# Tuning a nanobody against a Chloroflexota protein

The starting design is a 112-residue nanobody set against the loops and helices of a dinitrogenase iron-molybdenum cofactor biosynthesis domain-containing protein from a Chloroflexota bacterium.

Target: MNSRLRKMRIVFGSNDGENIVPDHMGTAEHFYIFDLFEDGSSLLVEKRGNTSPEEEEGVHGDVKKLAVAINIFEDCDVVLGRRGSPNFVRMRDNTGFQPVVTRVASFDGAMSGLARSFDEIFALVERRKRGERPSDIPIVGRGG

Starting design: EVQLVESGGGLVQAGGSLRLSCVASGIILSLNYMAWYRQPPGNERDWVATIWGRRTYYADSVKGRFTVSRDNAKNTLYLQMNSLEPEDTATYYCWDVFRKIWGQGTLVTVSS

This is the structural model for those sequences.
Amino acid sequence: MNSRLRKMRIVFGSNDGENIVPDHMGTAEHFYIFDLFEDGSSLLVEKRGNTSPEEEEGVHGDVKKLAVAINIFEDCDVVLGRRGSPNFVRMRDNTGFQPVVTRVASFDGAMSGLARSFDEIFALVERRKRGERPSDIPIVGRGG
Amino acid sequence: EVQLVESGGGLVQAGGSLRLSCVASGIILSLNYMAWYRQPPGNERDWVATIWGRRTYYADSVKGRFTVSRDNAKNTLYLQMNSLEPEDTATYYCWDVFRKIWGQGTLVTVSS
């Protein structure tokens, strides 16, 4: 048993508790927070209600709405969504979060995809902790 | 236009303490995503500490001795440096991660 496994804290949004919302996470009823460990194991940390206003893409006011959503999951390393969106690009460029896209809707499939790419994504998270801004938005959960 | 100005550097004996300040001038924005770097004489710039929101991160070489903090009312980022060692001798720079702006640096010299 490893007492000091590396881990990443992952947030994603869901309306049904099984599948990640198809668009940006601002539409989700809840945010689910998991710790993903380097050995592929995971732990549900918390289910948080989404009290933010609904977000719209492409407008200047979205920066302020993003700031409100960030307060809800400030403790997370990775924001996981099903589609790359303008909100993911704004998050990449304006926050310490590492966005990641999953092509698989289910929690289990998405976490498996993250686990298979753990080292790559963990390295990006560590670069952000050092004040770097990598441009990568990894895609997981699909063949190729 | 935004500029970052570091101050508080100087000569200090090993075991001593200093507090560095980085003041943002121009349009005042939240210092939500900031870092300290240092450049020892003749060496490359090394990461020291980062503050992102309420979270802080430290290089292993300074963990437990240095503390990064900010005072938004004064638009100032701080680096409290305790138990200083000669190896901490460097020019210290603040780095605004979001805006990609470096300060001009402040020299810290730690003598034995």

Numbering is sequential along each chain, with no antibody scheme. The binder's CDR2 meets the target's acidic Glu74, Asp75 and Asp77, while binder Tyr33 and Trp52 cover target Thr95 and Gly96. All three CDRs and the framework share the target's stretch from Arg128 to Arg133.

All structures and outcomes here come from computer prediction rather than experiment. Each mutant is compared with the parent, the best design so far.

## 1. G53R

Q: Binder Gly53 only grazes target Glu74. Does G53R make the nanobody a weaker binder?

A: No, it is predicted to be stronger, and becomes the parent. Arg53 rests against target Ile70 and Glu74, hydrogen-bonds to Asn71 and forms a salt bridge with Glu74. These gains apparently outweigh binder Trp52 losing touch with Ile70.

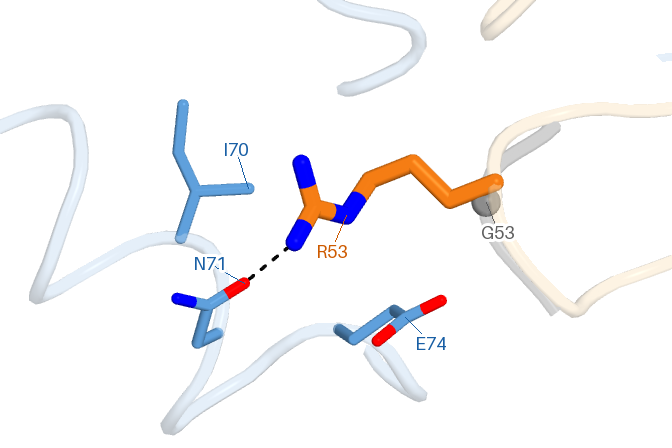
G53R beside target Ile70, Asn71 and Glu74, with the old residue gray, the new one orange and the target blue. In every panel, a dashed line is a polar contact in that particular model; only those that persist from model to model count as bonds in the text.

## 2. W52Y, R55H, Y57T

Q: Binder Trp52 covers target Thr95 to Phe97, Arg55 engages target Asp75 to Asp77, and Tyr57 leans on target Lys129. Do W52Y, R55H and Y57T cost any binding?

A: Yes, much of the predicted binding is lost. No reliable placement emerges. Shrinking three contact residues and giving up arginine's charge may be responsible, but their effects cannot be separated.

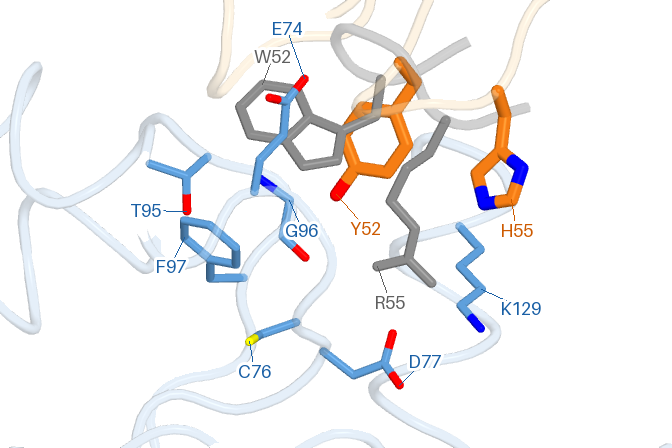
W52Y and R55H with target Asp77, Thr95, Gly96 and Phe97.

## 3. V97E

Q: Binder Val97 sits against target Gly131. If built, would V97E beat the parent?

A: Probably not; it is expected to fall far short. Its position on the target is uncertain. A carboxylate may be costly to shield from water where nonpolar valine fits.

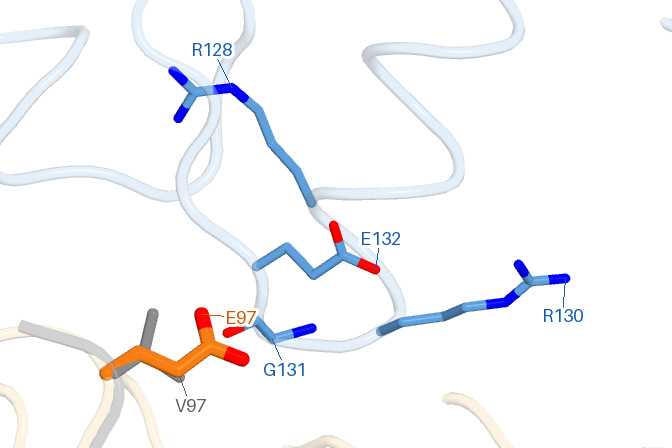
V97E laid onto the parent's pose, near target Arg130, Gly131 and Glu132.

## 4. Y33T

Q: Binder Tyr33 covers target Thr95 and Gly96 and hydrogen-bonds to the Arg128 backbone. Does Y33T weaken binding?

A: Yes, modelled binding is weaker. Thr33 merely brushes target Gly96 and seems too short to replace the ring. New contacts from binder Thr50 and Trp52 do not make up the difference.

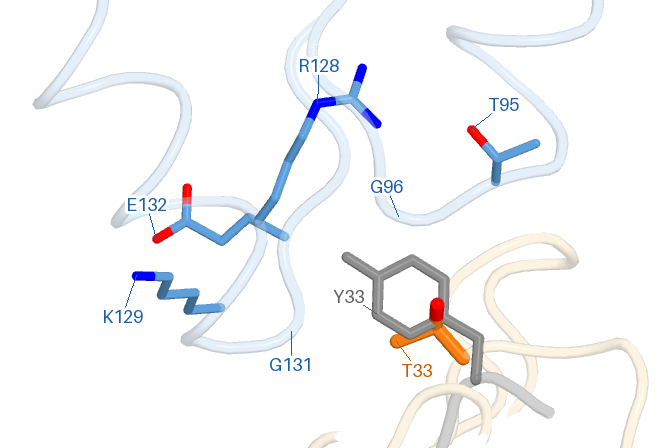
Y33T with target Thr95, Gly96 and Arg128.

## 5. Y33H, V97I, K100Y

Q: Binder Tyr33 spans target Thr95, Gly96 and Arg128, Val97 touches target Gly131, and Lys100 lies near the target's similarly charged Arg133. Do Y33H, V97I and K100Y cost anything?

A: Yes, the predicted loss is large. Ile97 keeps valine's contact, and Tyr100 gains packing and a hydrogen bond with target Arg133, but His33 hardly reaches tyrosine's partners. That gap may contribute, though no mutation is tested alone.

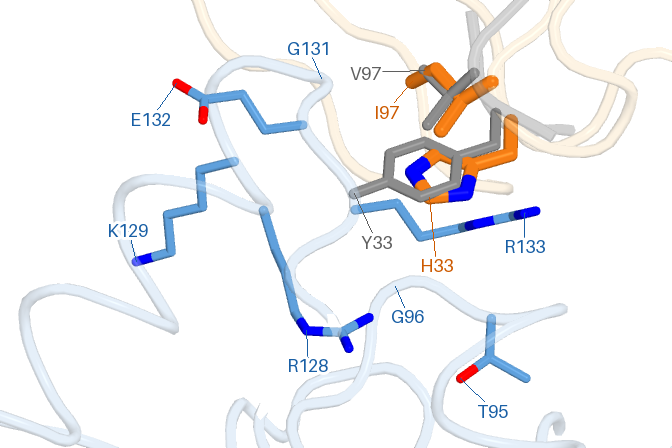
Y33H and V97I with target Thr95, Gly96, Arg128 and Gly131.

## 6. Y33E, R54K, F98I

Q: Binder Tyr33 meets target Thr95, Gly96 and Arg128, Arg54 holds target Glu74, and Phe98 covers target Asn94 and Thr95. Would a mutant with Y33E, R54K and F98I beat the parent?

A: Probably not; it is predicted to trail badly. Glu33 trades tyrosine's contacts for a salt bridge to target Arg133. Lys54 keeps only its backbone hydrogen bond, and Ile98 touches only target Asn94. The combined loss of packing plausibly outweighs the new charge pair.

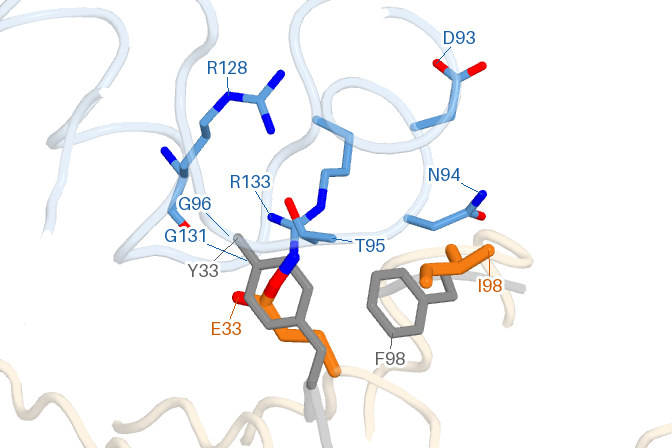
Y33E and F98I with target Asn94, Thr95 and Arg133.

## 7. T50Y

Q: Binder Thr50 nestles against target Lys129 and hydrogen-bonds to its backbone. Does T50Y make a weaker binder?

A: Yes, far weaker by prediction, with no dependable binding arrangement. Tyrosine probably cannot reproduce threonine's close fit and short-range hydrogen bond.

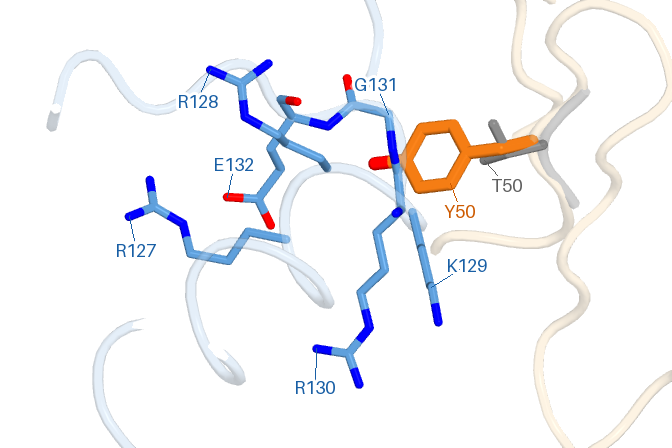
T50Y laid onto the parent's pose, near target Lys129, Arg130 and Gly131.

## 8. Y33D, T50Q, R55Y

Q: Binder Tyr33 and Thr50 bond to the target backbone at Arg128 and Lys129, and binder Arg55 pairs with target Asp77. Do Y33D, T50Q and R55Y cost any binding?

A: Yes, computed binding drops sharply. The model cannot settle on a placement, perhaps because three polar anchors change at once.

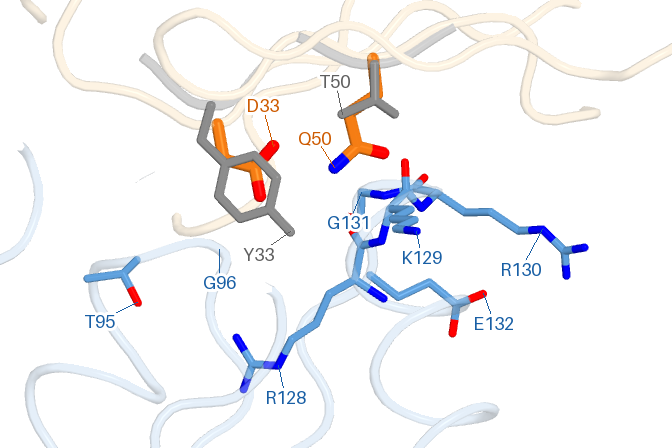
Y33D and T50Q laid onto the parent's pose, near target Gly96, Arg128 and Lys129.

## 9. F98L

Q: Binder Phe98 lies on target Asn94 and Thr95. If built, would F98L outbind the parent?

A: Most likely, yes; predicted binding improves, and F98L joins G53R in the parent. Leu98 touches only target Asn94. A smaller side chain may sit more easily here, but the contacts do not explain the gain.

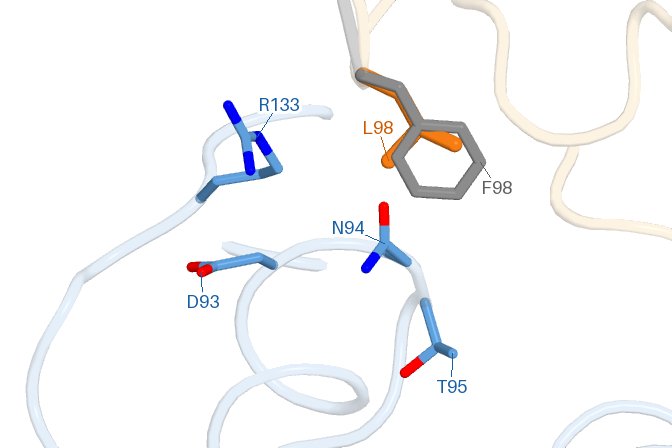
F98L with target Asn94, Thr95 and Arg133.

## 10. T50A

Q: Binder Thr50 holds target Lys129 through packing and a hydrogen bond. Does T50A weaken binding?

A: Yes, predicted binding is much weaker, and the docking is uncertain. Alanine lacks the hydroxyl and some of the bulk. Together with T50Y, this suggests that both size and hydrogen bonding matter.

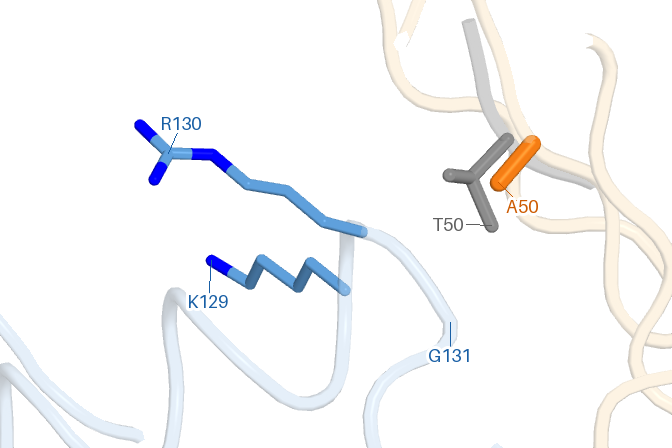
T50A with target Lys129, Arg130 and Gly131.

## 11. Y57G

Q: Binder Tyr57 leans on target Lys129. Does Y57G cost anything?

A: Yes, the modelled cost is large. Gly57 makes no lasting contact, and binder Arg55 loses its hydrogen bond to target Asp75, although binder Leu98 now reaches target Arg133. The ring probably supplies a surface for lysine's long carbon chain.

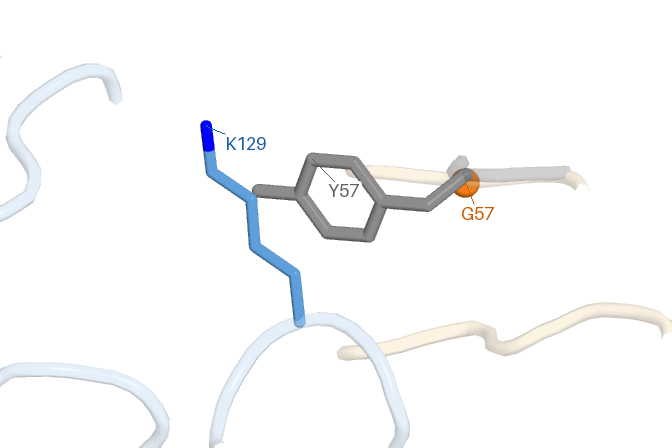
Y57G with target Lys129.

## 12. Y57E

Q: Binder Tyr57 offers target Lys129 an uncharged ring. Would Y57E beat the parent?

A: Probably not; it is expected to fall short. Glu57 still touches the lysine but forms no salt bridge, and binder Arg55 again loses its bond to target Asp75. Glutamate seems only a partial substitute for the ring's surface.

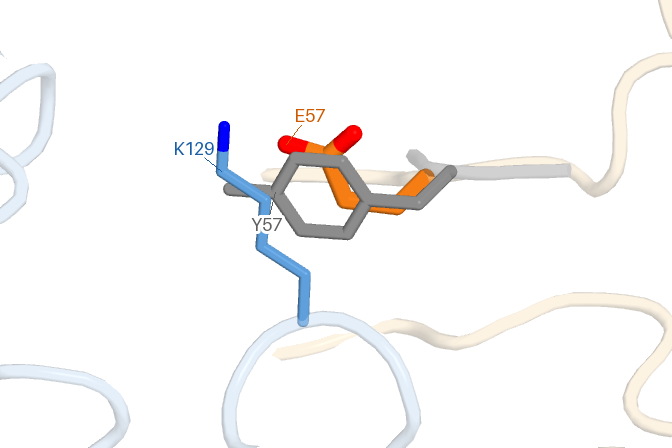
Y57E with target Lys129.

## 13. Y33N

Q: Binder Tyr33 links target Thr95 and Gly96 with the Arg128 backbone. Does Y33N make a weaker binder?

A: Yes, weaker in the prediction. Asn33 hydrogen-bonds to target Arg133 instead, apparently too little to replace tyrosine's packing and reach.

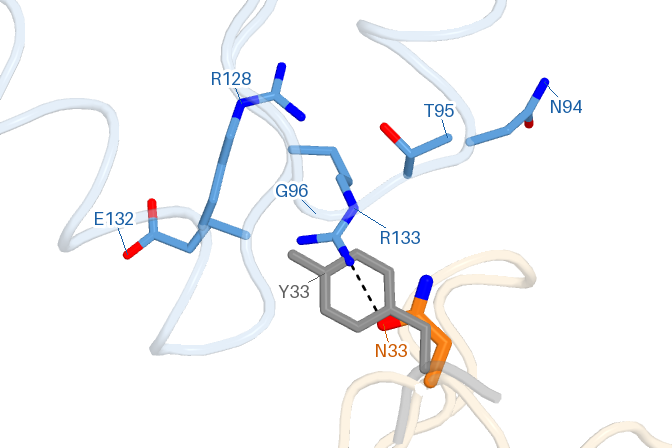
Y33N with target Thr95, Gly96, Arg128 and Arg133.

## 14. Y33W, R53K, R54F

Q: Binder Tyr33 bonds to target Arg128, while binder Arg53 and Arg54 both form salt bridges with target Glu74. Do Y33W, R53K and R54F cost any binding?

A: Yes, a steep loss is predicted. Trp33 spreads over target Asn94 to Gly96 and Arg133 but lacks tyrosine's hydrogen bond. Lys53 retains target Ile70 and Asn71, while Phe54 only skims Glu74. Losing both salt bridges and that bond is a likely joint cause.

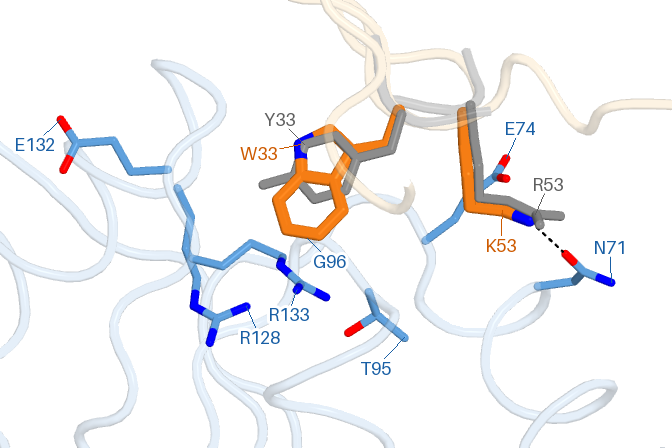
Y33W and R53K with target Asn71, Glu74, Thr95 and Arg133.

## 15. S30N, N32E, Y57F

Q: Binder Ser30 and Asn32 make no consistent target contact, and Tyr57 rests on target Lys129. Would a mutant with S30N, N32E and Y57F beat the parent?

A: Most likely, yes; modelled binding strengthens, and all three carry forward. Phe57 keeps the lysine contact, while Asn30 and Glu32 remain unengaged. The contacts do not explain the gain or single out a mutation. Binder Arg55 loses its bond to target Asp75 here too, so that loss alone is unlikely to explain Y57G or Y57E.

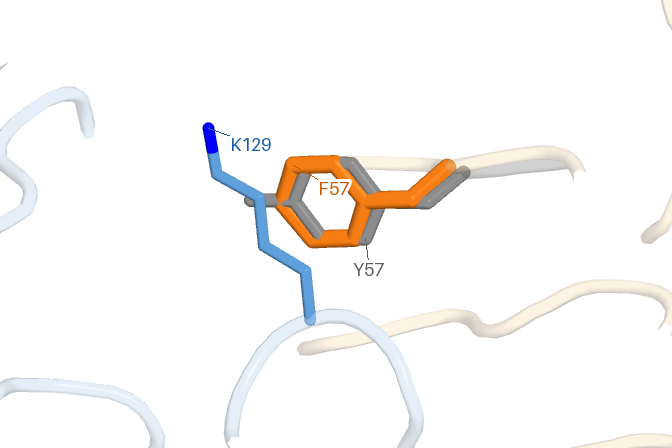
Y57F with target Lys129.

## 16. V97W

Q: Binder Val97 now touches target Gly131 and Arg133, with its backbone bonded to the latter. Does V97W weaken binding?

A: Yes, predicted binding is weaker. Trp97 keeps those contacts, reaches target Asp93 and Asn94, and bonds to the Gly131 and Glu132 backbones. However, binder Arg54 loses packing against target Glu74. The bulk may disturb the fit elsewhere.

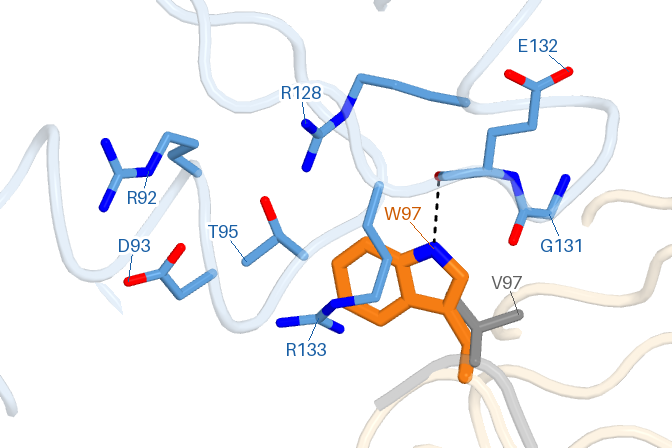
V97W with target Asp93, Gly131, Glu132 and Arg133.

## The final design and what the target wants

The best design is mutant 15, carrying S30N, N32E, G53R, Y57F and F98L. It has a confidently modelled interface and is predicted to bind far better than the start.

Final design: EVQLVESGGGLVQAGGSLRLSCVASGIILNLEYMAWYRQPPGNERDWVATIWRRRTFYADSVKGRFTVSRDNAKNTLYLQMNSLEPEDTATYYCWDVLRKIWGQGTLVTVSS

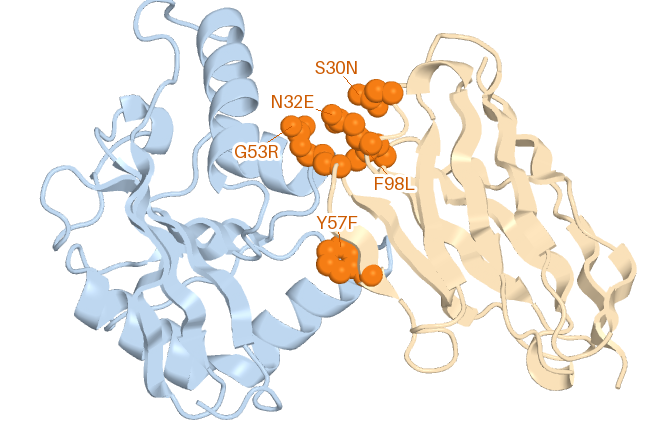
The final complex, with the target pale blue, the binder pale orange and the mutated side chains as orange spheres.

The predictions favor arginines at binder positions 53 to 55, facing the target's acidic loop from Glu74 to Asp77, though only position 53 is tested alone. They also favor binder Tyr33 and Thr50, which combine packing with hydrogen bonds to the target backbone, and an aromatic ring at binder position 57 against target Lys129. In CDR3, the modest hydrophobic side chains Val97 and Leu98 fare best. Binder Trp52 is never changed alone, and Tyr37, Trp47 and Trp95 make contacts that go untested.

The predictions argue against shortening binder residues 33 or 57, resizing 50, or putting negative charge or great bulk at 97. An added contact appears worthwhile only when the existing anchors stay largely in place.